# Reading replacements in a nanobody against an Orientia TPR protein

The target is TPR repeat-containing protein 03 from Orientia tsutsugamushi.

Target sequence: MKNMCKKLAIILSLILLNTPAIVAEQSIQQNPIQDRAILAKEYFNIGSSFLRLKKYHEAIENFDIAIKYDPSYASAYNSKGIALADLGKSLEAVENYDLAIKYNPSYAGAYINKAVSYRKLRKTEEAII

Starting nanobody, numbered sequentially along the chain: QVQLVESGGGVVQPGRSLRLSCAASGFTIRFSAMGWYRQAPGKQRELVAYILILGSTTRYADSVKGRFTISRDNSKNTMYLQMNSLKPEDTAVYYCARQDPLTERYDYWGQGTQVTVSS

Folding the sequences together gives this model.
Amino acid sequence: MKNMCKKLAIILSLILLNTPAIVAEQSIQQNPIQDRAILAKEYFNIGSSFLRLKKYHEAIENFDIAIKYDPSYASAYNSKGIALADLGKSLEAVENYDLAIKYNPSYAGAYINKAVSYRKLRKTEEAII
Amino acid sequence: QVQLVESGGGVVQPGRSLRLSCAASGFTIRFSAMGWYRQAPGKQRELVAYILILGSTTRYADSVKGRFTISRDNSKNTMYLQMNSLKPEDTAVYYCARQDPLTERYDYWGQGTQVTVSS
């Protein structure tokens, strides 16, 4: 009985999500794939401008929006990593360089940036010891 | 606080033109994807046109393509909808809206302006 009630609640929620009115409203509000790619590039360009101005928090915000629209955007991950490294967040920078490499394994700049941030992490561990 | 205020609606004869304005405050319109929606009585709200950030890309519903033009003036923080060759089926309340990039939904709406196309 309890499992049947949970299944019925899930099925009812799925039915409500798929009603013509709800489906129509959601598809009206979603951007087509072509426009998502355009938005990703535009937010990346804004983030890159902030990065050049050394406005690292504003850069990261815009790179995150670019990644929201394109989760495989290797350049946005790499540039976010640069901003994080310049804020002294070397571990988070490495995580982003790894994502840049995941989505573009030939991204020479991301490998170099990762190595720099790793050296900083190693120096921090040596100073503690 | 984000506010959107539509204006420029009215009653016009078929074949005439109207220009709608959407005055924005609380954000810069240049960095926001914006759209025009309309709702006829008893019908669902529908997309009319939208413009992406930085102002270069516009999209239109098939029913208005070639007749309507979306634009914005960043210096006035205002979006426009130029409506030419108006038809009775264009009769609706017209809303401007701003997309929230984090949710990808149009979460900020104006109050609407009535457009009535009749003889």

Nothing here is measured experimentally: structures and binding outcomes alike are computed predictions.

## Variant 1

Q: The binder's F31, in CDR1, rests against target I46. Briefly: what does F31E do to binding?

A: It is predicted to impair it. No reliable pose emerges, but a charged carboxylate is probably a poor substitute for an aromatic ring beside isoleucine. The starting design remains the parent sequence.

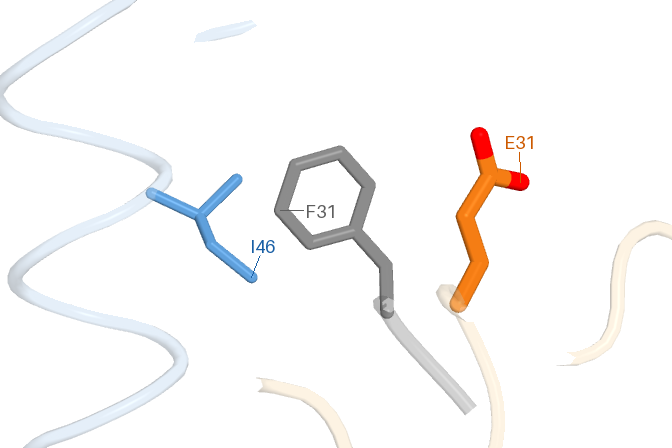
F31E near target I46, with the old side chain gray, the new one orange and the target's residues blue. Throughout, dashed lines are the polar contacts of just the one model drawn; a bond that most other predictions lack is treated as absent in the text.

## Variant 2

Q: The binder's L52 (CDR2) touches target D35, I38 and L39. Its E104 (CDR3) forms a salt bridge with target R36 and lies against K68 and Y69. With L52A and E104L, is binding tightened or loosened?

A: Loosened, by the look of the prediction, and the binder's placement is uncertain. Alanine removes hydrophobic bulk and leucine removes a charge, so either could be responsible.

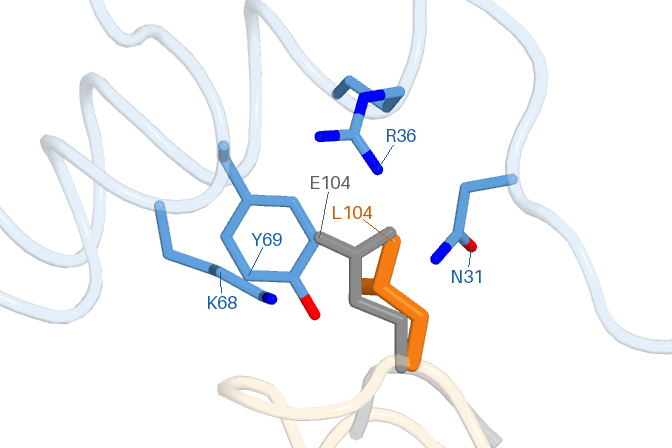
E104L laid onto the earlier pose, with target N31, R36, K68 and Y69.

## Variant 3

Q: The binder's L102, in CDR3, only grazes target I65 and K68. Would L102Y be considered an affinity-maturing change?

A: No, predicted affinity stays about flat. Tyrosine settles against target I65 and makes a backbone hydrogen bond to K68, yet these contacts bring no clear gain. The parent sequence is unchanged.

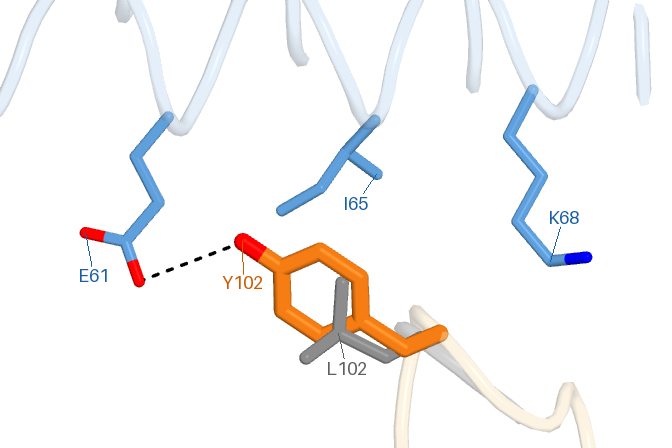
L102Y with target E61, I65 and K68.

## Variant 4

Q: The binder's F31 contacts target I46, while its R59 (CDR2) lies against target D35 in a salt bridge. Briefly: how do F31L and R59Y affect binding?

A: They impair modelled binding and leave no dependable pose. Losing the charge pair is a plausible cause, though the smaller side chain at 31 may also matter.

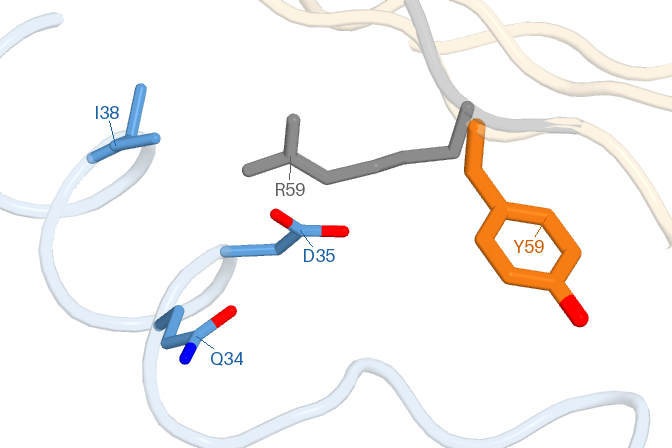
R59Y laid onto the earlier pose, with target Q34, D35 and I38.

## Variant 5

Q: In the binder's CDR2, Y50 touches and hydrogen-bonds to target D35, and S56 just brushes target E42. With Y50M and S56R, is binding tightened or loosened?

A: Loosened, the prediction suggests, with no clear arrangement of the complex. Methionine lacks tyrosine's hydroxyl, and arginine adds bulk and charge, but their effects cannot be separated.

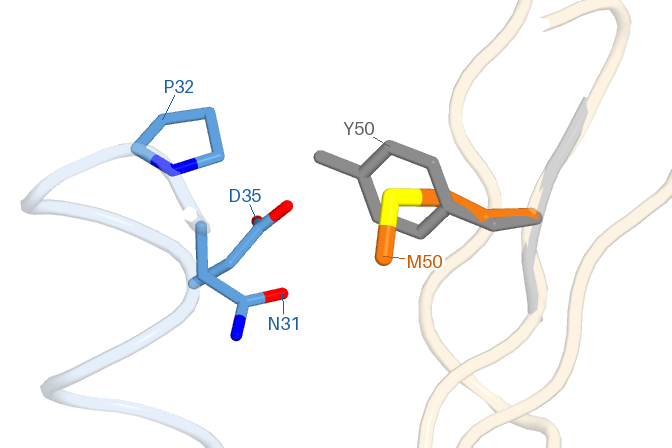
Y50M laid onto the earlier pose, with target N31, P32 and D35.

## Variant 6

Q: The binder's I53 (CDR2) sits against target E42, Y43 and I46. Its Q99 (CDR3) hydrogen-bonds to target N31 and Y69. Would I53L with Q99R count as affinity-maturing?

A: Yes, predicted affinity rises, and both replacements enter the parent sequence. L53 still touches target E42 and Y43, gives up I46 and gains a backbone hydrogen bond to E42. R99 finds no lasting partner, while the binder's framework L47 now meets target I28. Leucine branches farther from the backbone and may seat the loop better, although neither replacement is tested alone.

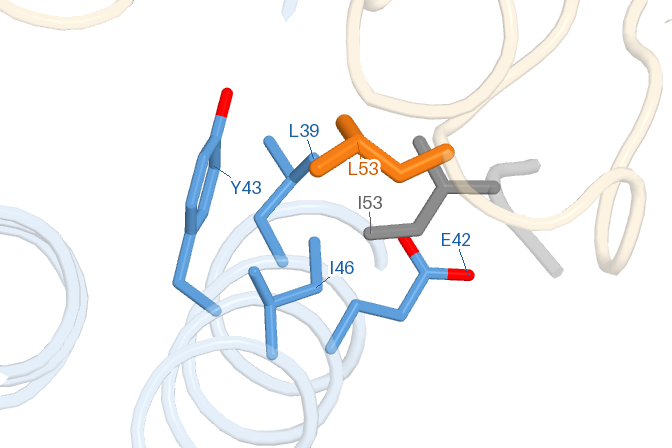
I53L with target L39, E42, Y43 and I46.

## Variant 7

Q: The binder's S56 makes only glancing contact with target E42. Briefly: S56D and binding?

A: No appreciable effect is predicted. Aspartate holds no steady contact, which may be why its charge is tolerated near a glutamate. The parent sequence keeps serine.

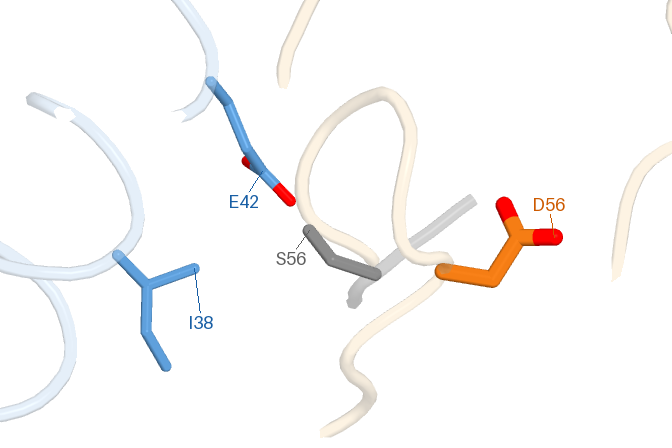
S56D with target I38 and E42.

## Variant 8

Q: The binder's E104 now forms salt bridges with target R36 and K68 and leans on K68 and Y69. With E104W, is binding tightened or loosened?

A: Loosened, as modelled. Tryptophan retains only the contact with target Y69. Its large ring apparently cannot make up for an acid paired with these basic residues.

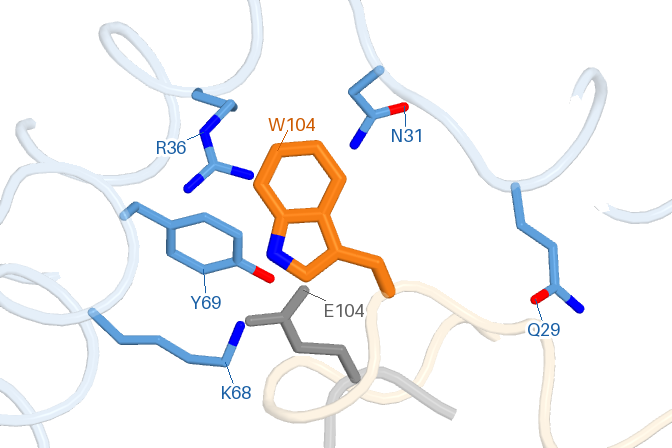
E104W with target Q29, N31, R36, K68 and Y69.

## Variant 9

Q: The binder's Y50 hydrogen-bonds to target D35, and its L52 nestles among target D35, I38 and L39. Would Y50T with L52W mature affinity?

A: No, the pair sharply erodes predicted affinity, and no trustworthy pose results. Threonine may be too short to reach the aspartate, tryptophan may crowd the helix, or both.

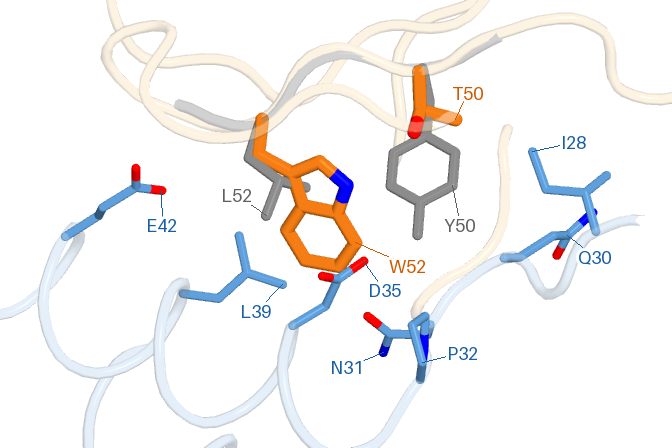
L52W and Y50T laid onto the earlier pose, with target residues including N31, D35, L39 and E42.

## Variant 10

Q: The binder's P101 (CDR3) fits against target Y43 and I65, with a backbone hydrogen bond to Y69. Its Y50 bonds to target D35. Briefly: what do Y50F and P101Q do to binding?

A: They are predicted to impair it severely, leaving the geometry unresolved. Phenylalanine lacks the bonding hydroxyl, and glutamine replaces a rigid, nonpolar ring with a flexible, polar chain. Either might disrupt the fit.

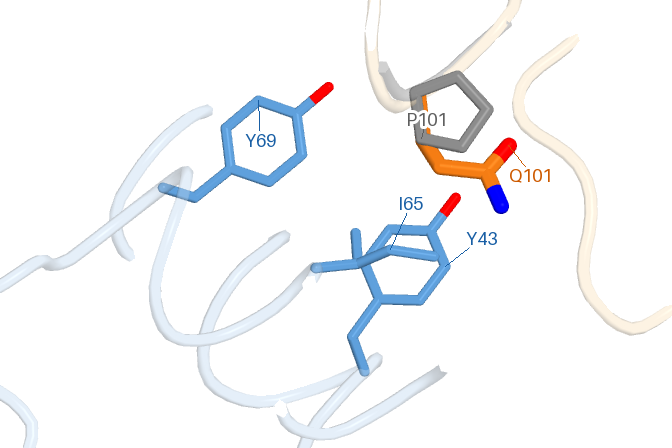
P101Q laid onto the earlier pose, with target Y43, I65 and Y69.

## Variant 11

Q: The binder's L52 contacts target D35, I38 and L39, and its L102 now has a backbone hydrogen bond to target K68. With L52R and L102Y, is binding tightened or loosened?

A: Greatly loosened in the prediction, without a reliable pose. L102Y alone is neutral in the starting design, so suspicion falls on putting a charge against hydrophobic residues at 52. The parent sequence has since changed, however, so this is tentative.

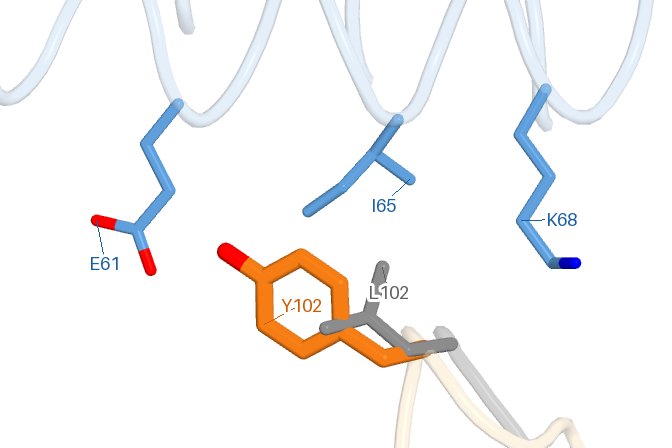
L102Y laid onto the earlier pose, with target E61, I65 and K68.

## Variant 12

Q: The binder's R59 pairs with target D35, and its L102 has a backbone bond to target K68. Would R59T with L102Y be considered affinity-maturing?

A: No, computed affinity falls steeply, and the new contacts are uncertain. Threonine cannot form the salt bridge, a likely cost given that the pair containing R59Y also fares worse. Neither variant isolates position 59.

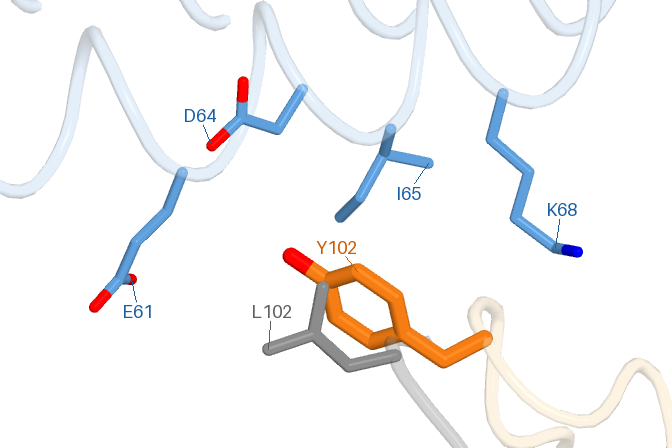
L102Y with target E61, D64, I65 and K68.

## Variant 13

Q: The binder's L54, in CDR2, lies against target E42 and I46. Briefly: L54S and binding?

A: It improves predicted binding and joins the parent sequence. Serine engages target E42 through both side-chain and backbone hydrogen bonding. The binder's F31 also gains contact with target F50 and a backbone hydrogen bond to Y43. A small hydroxyl-bearing residue probably suits the glutamate better than leucine does.

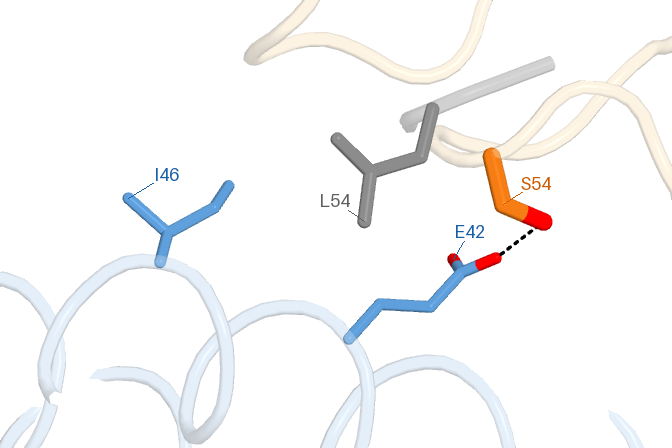
L54S with target E42 and I46.

## Variant 14

Q: Neither I29 (CDR1) nor D100 (CDR3) of the binder steadily touches the target. With I29F and D100N, is binding tightened or loosened?

A: Greatly tightened, according to the prediction, and both are carried forward. Neither new residue holds a contact, but the pose shifts. In the binder's framework, Y37 hydrogen-bonds to target N31, R45 meets target I28, and L47 moves from target I28 to N31. The binder's Y50 stops packing against target D35. An indirect effect on loop shape is possible, but the contacts do not reveal which replacement helps, or why.

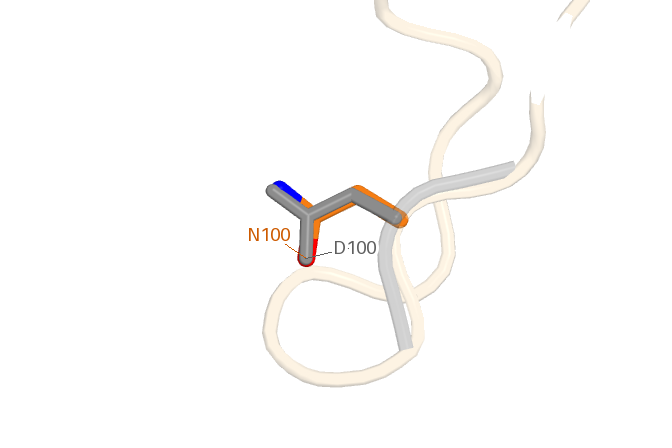
D100N, with the old binder laid onto the new pose and no target residue close enough to draw.

## Variant 15

Q: The binder's Y50 now rests on target I33 and still hydrogen-bonds to D35. Would Y50F be an affinity-maturing change?

A: No, it erodes predicted affinity. The pose shifts, the ring meets target Q30 instead, and the newly gained framework contacts with target I28 and N31 disappear. Only a hydroxyl is removed, suggesting that its hydrogen bond helps orient the binder.

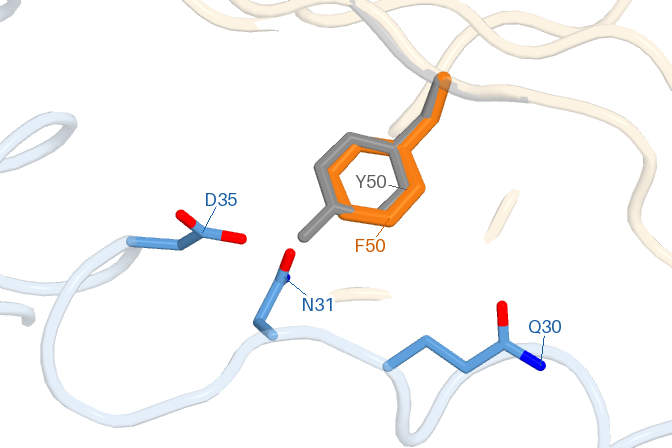
Y50F with target Q30, N31 and D35, the old binder laid onto the new pose.

## Variant 16

Q: The binder's L53 touches target E42 and Y43, with a backbone hydrogen bond to E42. Briefly: L53Y and binding?

A: It is expected to impair it severely, and no credible pose is found. Isoleucine and leucine both fit here, so the longer, rigid tyrosine may simply lack room against the helix.

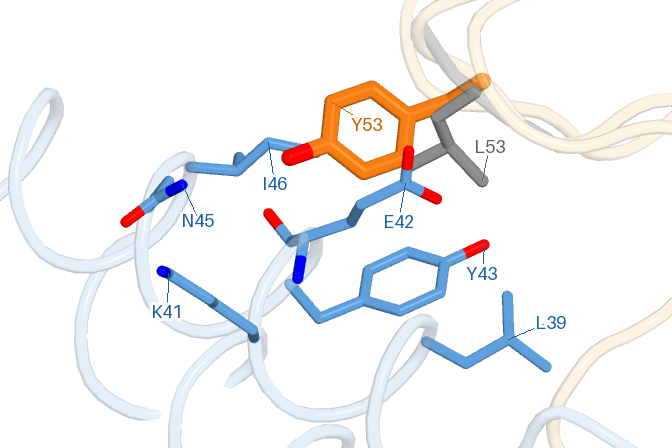
L53Y laid onto the earlier pose, with target residues including L39, E42, Y43 and I46.

## What this target wants

Variant 14 is the best design overall, carrying I29F, I53L, L54S, Q99R and D100N. It is predicted to bind far better than the start, with a confidently modelled interface.

Final sequence: QVQLVESGGGVVQPGRSLRLSCAASGFTFRFSAMGWYRQAPGKQRELVAYILLSGSTTRYADSVKGRFTISRDNSKNTMYLQMNSLKPEDTAVYYCARRNPLTERYDYWGQGTQVTVSS

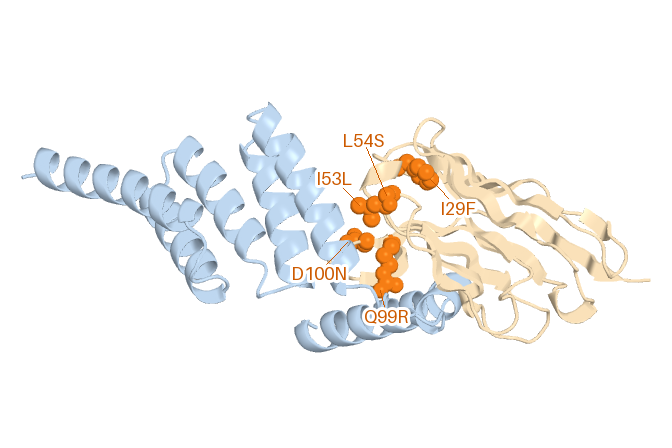
The final complex, with the target pale blue, the binder pale orange and side chains that differ from the start as orange spheres.

The predictions favor a binder whose CDR2 matches both the charged and the nonpolar parts of the target. Target D35 takes a hydroxyl from binder Y50 and a positive charge from binder R59. Leucines at binder positions 52 and 53 cover target I33, I38, L39 and Y43, while a small hydrogen-bond donor at binder position 54 suits target E42.

In the other loops, they favor the binder's aromatic F31 against target I46 and F50, its compact P101 against target Y43 and I65, and its acidic E104 beside target R36 and K68. The framework adds contacts with the target's loop at I28 and N31. Binder F29 and N100 are favored as a pair despite having no steady contact.

The predictions argue against an acid at binder position 31, losing the hydroxyl at 50, tyrosine at 53 and trading the charge at 104 for bulk. Replacing binder L52, R59 or P101 also looks unfavorable, though that evidence comes only from paired replacements.